Substitutions in an antibody against an Amycolatopsis sugar-binding protein

The starting design is an antibody Fv whose heavy-chain and light-chain loops rest against a helical surface of the target, a sugar ABC transporter substrate-binding protein from Amycolatopsis. All structures and outcomes here are a model's predictions, plausible but never measured.

Target sequence: MLQAQGPTFLPLTADAAARIGASTVLSRAAEADETANACWTSLLAGCSSAARWGLDTRLRRLSEATSVYVGTRWWFSEGSAHRRRVANAQTCIEEAVTEGDGQEFAKAFMGYDHAMACAVVAAGQGHDRHRRS

Starting design: VH: QVQLQESGPGLVAPSQSLSITCTVSGFPLTSYSVNWVRQPPGKGLEWLGMISDEGTPNYNSALKSRLSISKDNSKSQVFLKMNSLHTDDTARYYCARNEWFLMAYWGQGTTLTVSS VL: DIVLTQSPASLSASVGETVTITCRASGNINGNLAWYQQKQGKSPQLLVYYVDNLEDGVPSRFSGSGSGTQYSLKINSLQPEDFGSYYCQHVDLTIYTFGGGTKLEIK

In silico complex, binder last:
């Protein structure tokens, strides 16, 4: 039951953001996690389209907040491999929602969380540059 | 398909107020920021301001005292209001949607003439 | 506030030539710069983002470069459709600034 104490879908991203004090990233991760839980519950119940929960918007807001924190130039240059992994994982999440596949949704979200957390960690030196400027 | 379309009064007298509407389709205003940009005849582009997806406006500091940007998410409309018009405010007015903080989608623009 | 100065303000060139347009920022903008193209009578279009990333559909004869306060847009082997105005833009999240523009005219 340890999962009930923290984010279910974005624990690695939330932990990374908390450790470096990226409060906007942490806030967006919490919003995305809450929406992911609602979407997950809807998929498991076999109810109406989970796309109604606006998960794509919450993941985009999280990705944009992350790009601001790490530096938008870095996100489109040195960090572009990370950016592409995050984008690919988001596509997998969206496909799982479209197909109504809750098992694939959970799997794709684990990939998203890992890719996003790696991006936050890898760019820690870029954040140091923002502080010095 | 993402579309933005500006509409306004076309001709306005000096000292009056302007109201221009940007009607959007293909995306929700709750998800994307929208900018206002103008271009006087034969001149360059001037950013006027924007409204964020969450409803927070930001303005060009030189024009801030005369500008107001708002939106109605349910009608998919963004509004630009400008007070105390001068002939120098004659321009083509555009709205543009952000993607990754870039103005990736533009309306066709609407011309405002402030009579000289 | 950041001021962007474009050079030249206008430029005449022939089809097939290579041209370079420059954009100088009043302070370090850390590569938060985009380029827009505006053809006569049309809306601006995003051309290059974050220095050197081409928007989809933009021909590879366009390239961007630069860092710090100095940025350039290069157009190799000009085509008739490339004539028009070019604007650089500083991207600062919620505040945006355009350069004064460069008008590229056919010689």
């Amino acid at each position: 039951m340890l999962q009930a104490q923290g984010p279910t879908f974005l624990p690695l991203t939330a932990d990374a953001a908390a450790r470096i004090g990226a409060s906007t990233v942490l806030s967006r991760a919490a919003e995305a996690d809450e929406t992911a839980n609602a979407c997950w519950t809807s998929l498991l119940a076999g109810c109406s389209s989970a796309a109604r929960w606006g998960l794509d918007t919450r993941l985009r807001r999280l990705s944009e907040a992350t790009s601001v924190y790490v530096g938008t130039r870095w996100w489109f240059s040195e960090g572009s491999a990370h950016r592409r992994r995050v984008a690919n994982a988001q596509t997998c999440i969206e496909e799982a929602v479209t197909e109504g596949d809750g098992q694939e949704f959970a799997k794709a979200f684990m990939g998203y969380d890992h890719a996003m957390a790696c991006a936050v960690v890898a760019a820690g030196q870029g954040h140091d540059r923002h502080r010095r400027s | 398909q993402v579309q933005l379309q500006e509409s306004g009064p076309g001709l306005v007298a000096p000292s009056q107020s302007l109201s221009i509407t940007c009607t959007v389709s293909g995306f929700p205003l709750t998800s994307y920021s929208v900018n206002w940009v103008r271009q006087p005849p034969g001149k360059g582009l001037e950013w006027l301001g924007m409204i964020s997806d969450e409803g927070t406006p930001n303005y060009n500091s030189a024009l801030k005292s005369r500008l107001s940007i708002s939106k109605d998410n349910s009608k998919s409309q963004v509004f630009l209001k400008m007070n105390s018009l001068h002939t120098d405010d004659t321009a083509r007015y555009y709205c543009a949607r952000n993607e990754w903080f870039l103005m990736a989608y533009w309306g066709q623009g609407t011309t405002l003439t402030v009579s000289s | 506030d950041i001021v962007l100065t474009q050079s030249p303000a206008s430029l005449s060139a022939s089809v097939g030539e290579t041209v370079t347009i420059t954009c100088r920022a009043s302070g370090n903008i850390n590569g938060n710069l985009a380029w827009y193209q505006q053809k006569q009578g049309k809306s601006p279009q995003l051309l290059v983002y974050y220095v050197d990333n081409l928007e989809d559909g933009v021909p590879s004869r366009f390239s961007g470069s630069g860092s710090g306060t100095q940025y350039s847009l290069k157009i190799n082997s000009l085509q008739p459709e490339d004539f028009g105005s070019y604007y650089c833009q500083h991207v600062d999240l919620t505040i945006y600034t355009f350069g004064g523009g460069t008008k590229l005219e056919i010689k």

Numbering is sequential along each chain and follows no antibody scheme. In the middle of the interface, heavy-chain Trp100 and Phe101 cover the target's Ser63, Glu64, Ser67, Val68, Thr72, Trp75 and Phe76. On one side, the first and second heavy-chain loops meet the target's Arg28, Thr57, Arg60 and Arg61. On the other, the light chain meets the target's Val68, Thr72, Arg73 and Phe76. Each substitution is made in the working design, meaning the best so far, which is initially the starting design.

The substitution of light-chain asparagine 32 to tyrosine is predicted to compromise affinity severely. Asn32 makes a hydrogen bond to the target's Thr72. The variant cannot be placed reliably on the target, so its contacts are unknown, but a large ring probably cannot fit where the short amide sits. Asn32 stays.

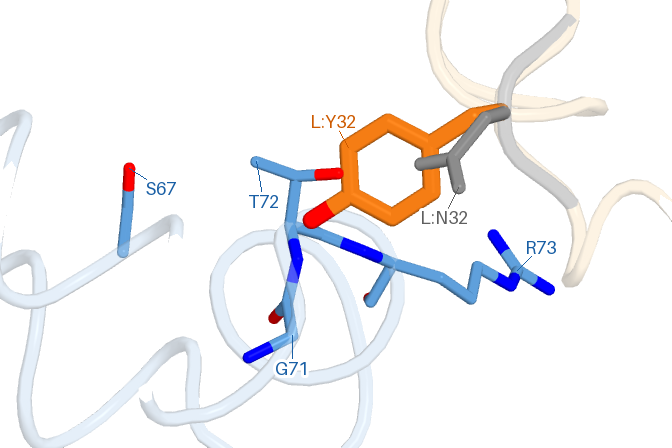
Light-chain asparagine 32 (gray) to tyrosine (orange), overlaid on the earlier pose, with the target's Ser67, Gly71, Thr72 and Arg73 in blue. Each close-up shows one of several predicted models, with close polar atoms joined by dashes; a bond that most other predictions lack is treated as absent in the text.

With light-chain tyrosine 50 changed to valine, predicted affinity trails far behind that of the working design. Like tyrosine, valine touches the target's Thr72 and Phe76 and makes a backbone hydrogen bond to its Arg73, and it also leans against that arginine. Elsewhere, however, the target's Thr72 loses its contact with heavy-chain Phe101 and its hydrogen bond to light-chain Asn32. The ring may help hold these neighbors in position, and Tyr50 is retained.

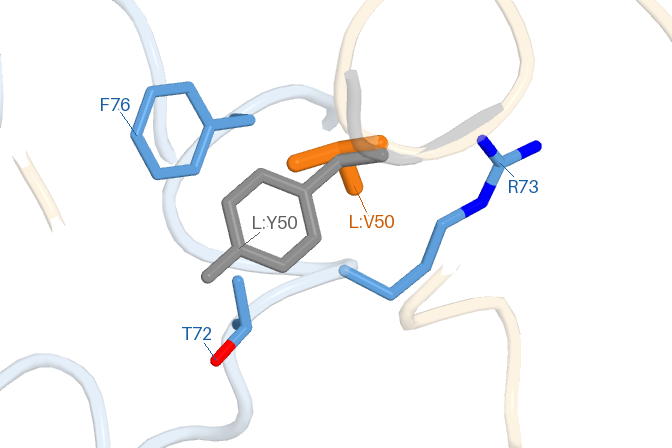
Light-chain tyrosine 50 to valine, beside the target's Thr72, Arg73 and Phe76.

With heavy-chain serine 31 changed to tyrosine, modelled binding weakens sharply. Ser31 nestles against the target's Thr57 and hydrogen-bonds to it, with a backbone hydrogen bond to the target's Arg60 as well. The variant has no dependable pose. Such a close polar fit likely leaves little room for a ring, and the working design keeps serine.

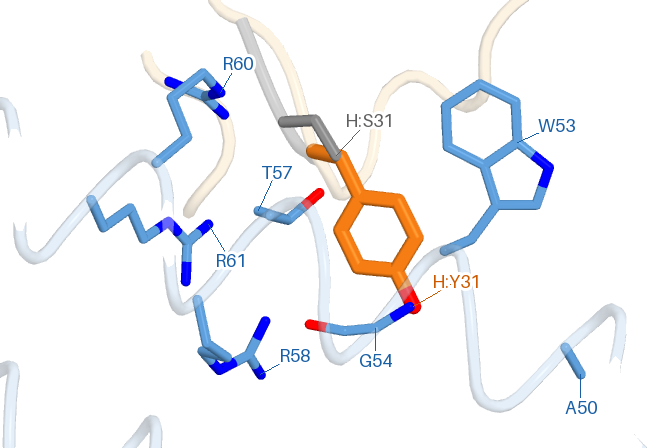
Heavy-chain serine 31 to tyrosine, among target residues including Trp53, Thr57, Arg60 and Arg61.

With the substitution of light-chain aspartate 52 to arginine installed, the design is expected to prove a far inferior binder. Asp52 forms a salt bridge with the target's Arg73. How the variant sits is uncertain, but removing the acid and placing a positive charge near another would plausibly turn attraction into repulsion. Asp52 remains.

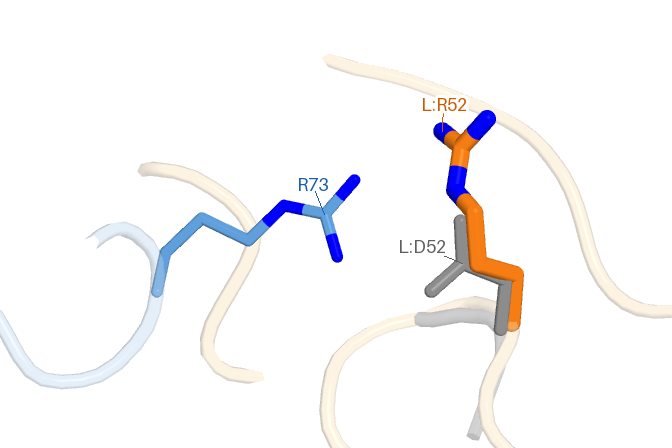
Light-chain aspartate 52 to arginine, overlaid on the earlier pose near the target's Arg73.

The next design changes light-chain valine 51 to histidine, and it is predicted to bind much more weakly than the working design. Val51 lies against the target's Arg73, and arginine, although charged at its tip, has a hydrocarbon stem that can suit a small nonpolar neighbor. The larger, more polar histidine may fit poorly, though the model gives no trustworthy arrangement to inspect. Valine is kept.

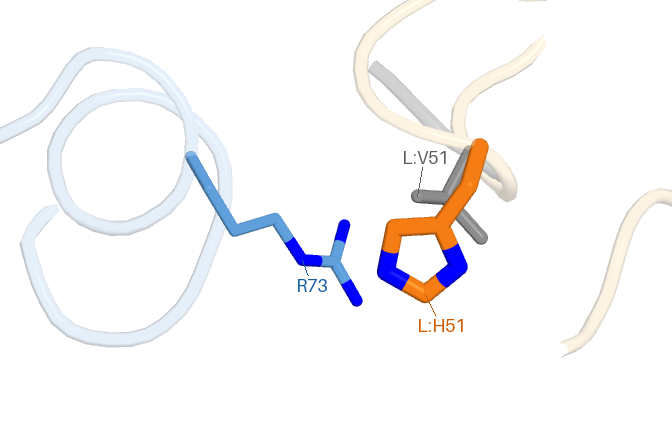
Light-chain valine 51 to histidine, superimposed on the earlier pose beside the target's Arg73.

When the substitution is light-chain valine 51 to arginine, the computed grip on the target is far looser than before. Again, valine's contact with the target's Arg73 gives way to an uncertain pose. Charge repulsion could contribute, but histidine and arginine together suggest that the position prefers something compact and nonpolar. The working design is unchanged.

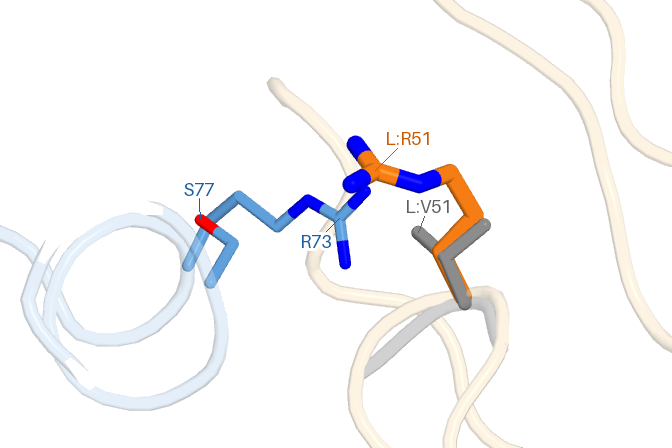
Light-chain valine 51 to arginine, overlaid on the earlier pose with the target's Arg73 and Ser77.

Changing heavy-chain glutamate 54 to histidine greatly compromises predicted affinity. Glu54 makes a salt bridge to the target's Arg28 and rests against its Arg61. Histidine has no negative charge to offer these basic residues, which is a likely explanation, although the variant's own contacts cannot be established. Glu54 stays.

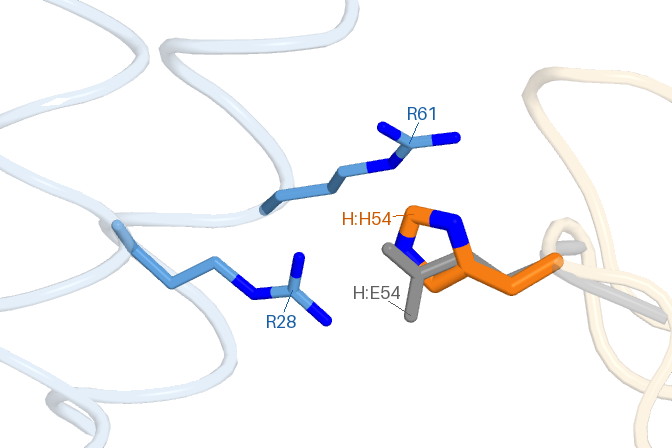
Heavy-chain glutamate 54 to histidine, laid onto the earlier pose with the target's Arg28 and Arg61.

The predicted affinity conferred by changing heavy-chain tyrosine 32 to histidine falls far short of the working design's. Tyr32 lies against the target's Arg60, and an electron-rich aromatic ring is generally a good partner for arginine. Histidine's smaller ring may serve less well, but the variant's placement is too doubtful to confirm this. The substitution is dropped.

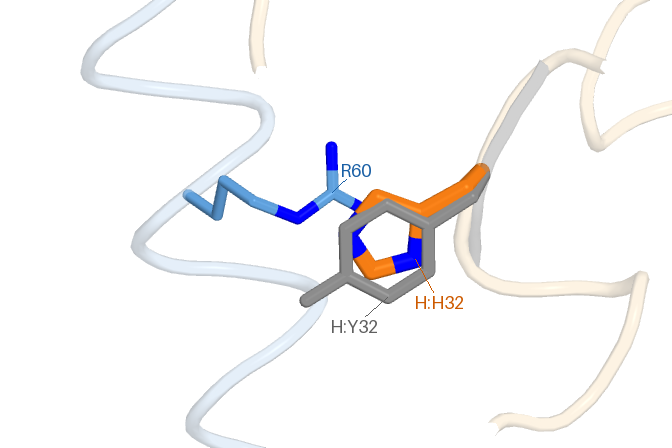
Heavy-chain tyrosine 32 to histidine, overlaid on the earlier pose next to the target's Arg60.

With light-chain aspartate 52 changed to phenylalanine, computed binding weakens greatly. The salt bridge to the target's Arg73 disappears, and the ring finds no lasting contact. That arginine also loses its backbone hydrogen bond with light-chain Tyr50 and its packing with light-chain Val51. Since neutral and positive replacements both fare badly, the acid itself seems to matter, perhaps by holding the arginine against the loop. Asp52 is retained.

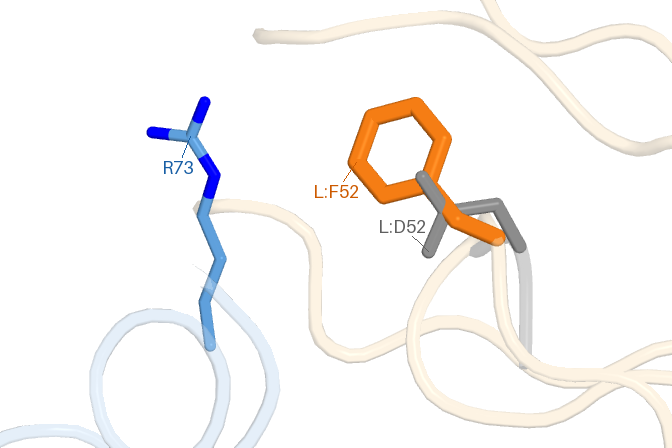
Light-chain aspartate 52 to phenylalanine, shown with the target's Arg73.

Carrying the substitution of heavy-chain serine 31 to glutamine, the design is predicted to be a much poorer binder. No reliable pose shows what becomes of serine's hydrogen bonds to the target's Thr57 and Arg60. Glutamine and tyrosine can both form hydrogen bonds, so their shared difficulty is probably size. Ser31 stays.

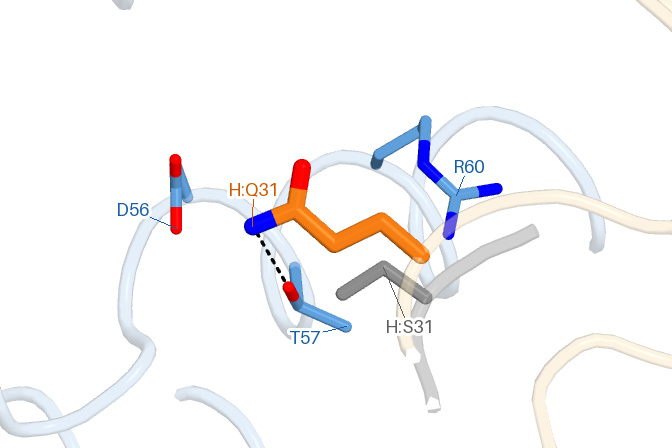
Heavy-chain serine 31 to glutamine, near the target's Asp56, Thr57 and Arg60.

The next design changes light-chain tyrosine 49 to isoleucine, and it is predicted to bind more tightly than the working design. This framework position touches the target's Phe76 both before and after, so the contacts alone do not explain the gain. A branched hydrocarbon may simply fit the phenyl ring more comfortably. Ile49 enters the working design.

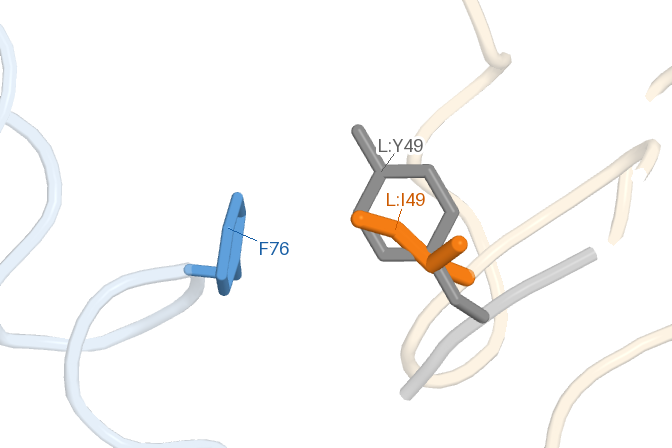
Light-chain tyrosine 49 to isoleucine, beside the target's Phe76.

When light-chain leucine 93 is changed to proline, the modelled grip is tighter than before. Either residue, in the third light-chain loop, rests on the target's Val68. Proline preserves this nonpolar contact while restricting the backbone, so it may steady the loop in a suitable shape. Pro93 is carried forward with Ile49.

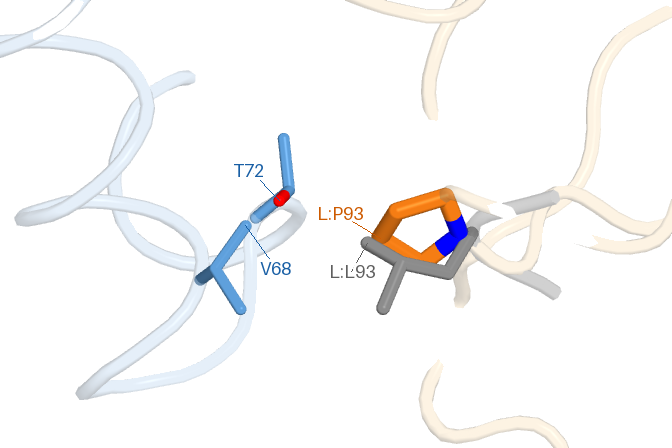
Light-chain leucine 93 to proline, with the target's Val68 and Thr72.

The substitution of heavy-chain threonine 30 to phenylalanine boosts predicted affinity. Thr30 contributes only a backbone hydrogen bond to the target's Arg61. Phenylalanine keeps that bond and also reaches the target's Trp53, while across the interface light-chain Asn53 comes into contact with the target's Phe76. The added aromatic packing is a likely source of the gain, and Phe30 joins the working design.

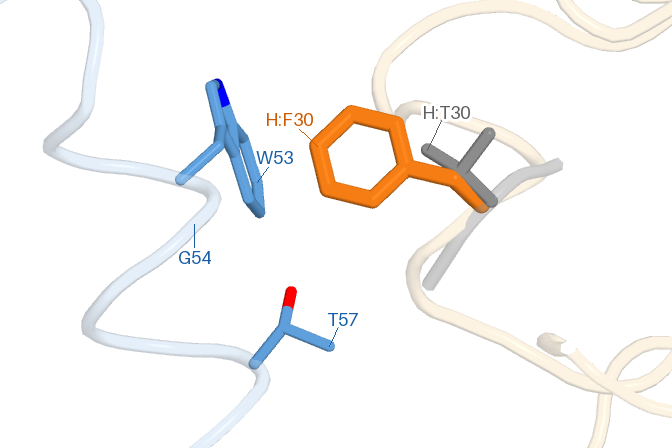
Heavy-chain threonine 30 to phenylalanine, near the target's Trp53, Gly54 and Thr57.

With heavy-chain aspartate 53 changed to glutamate, expected affinity trails that of the working design. Aspartate forms a salt bridge with the target's Arg61, whereas the longer glutamate pairs with its Arg60 and approaches the like charge of its Glu64. Heavy-chain Glu54 loses its salt bridge to the target's Arg28 and its packing against Arg61. The target's Arg73 gives up the backbone hydrogen bond with light-chain Tyr50, while its own backbone gains one with light-chain Asn32. Extra length apparently disturbs this network even when charge is conserved, and Asp53 stays.

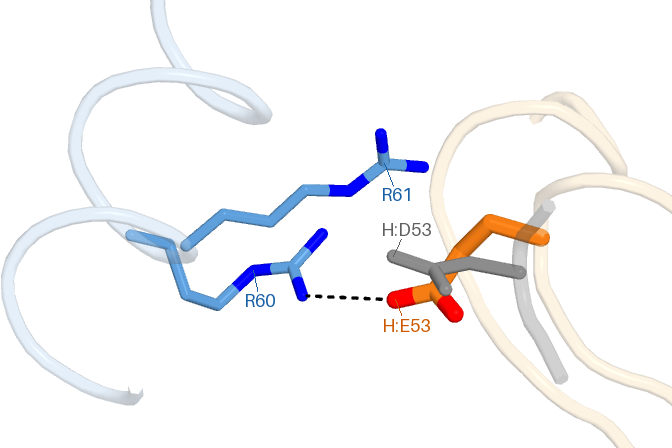
Heavy-chain aspartate 53 to glutamate, with the target's Arg60 and Arg61.

The best design overall combines light-chain Ile49 and Pro93 with heavy-chain Phe30. Its interface is modelled with confidence, and it is predicted to bind far better than the starting design.

Final design: VH: QVQLQESGPGLVAPSQSLSITCTVSGFPLFSYSVNWVRQPPGKGLEWLGMISDEGTPNYNSALKSRLSISKDNSKSQVFLKMNSLHTDDTARYYCARNEWFLMAYWGQGTTLTVSS VL: DIVLTQSPASLSASVGETVTITCRASGNINGNLAWYQQKQGKSPQLLVIYVDNLEDGVPSRFSGSGSGTQYSLKINSLQPEDFGSYYCQHVDPTIYTFGGGTKLEIK

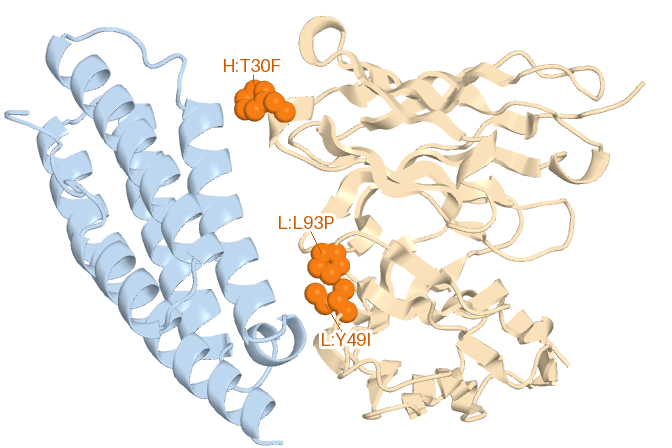
The whole final complex, with the target pale blue, the binder pale orange and the side chains that differ from the start as orange spheres.

Against this target, the predictions favor acids facing the arginines: heavy-chain Asp53 and Glu54 for the target's Arg61 and Arg28, and light-chain Asp52 for its Arg73. They favor aromatic rings at heavy-chain Phe30 and Tyr32, against the target's Trp53 and Arg60, and at light-chain Tyr50, against its Thr72, Arg73 and Phe76. Heavy-chain Trp100 and Phe101 occupy the center, although no substitution tests them.

Around these, the predictions favor a small polar serine at heavy-chain position 31, and nonpolar light-chain Ile49, Val51 and Pro93 against the target's Phe76, Arg73 and Val68, respectively. They argue against removing the acids at light-chain 52 or heavy-chain 54, lengthening heavy-chain Asp53, shrinking light-chain Tyr50 or heavy-chain Tyr32, and adding bulk at heavy-chain 31 or light-chain 32 and 51.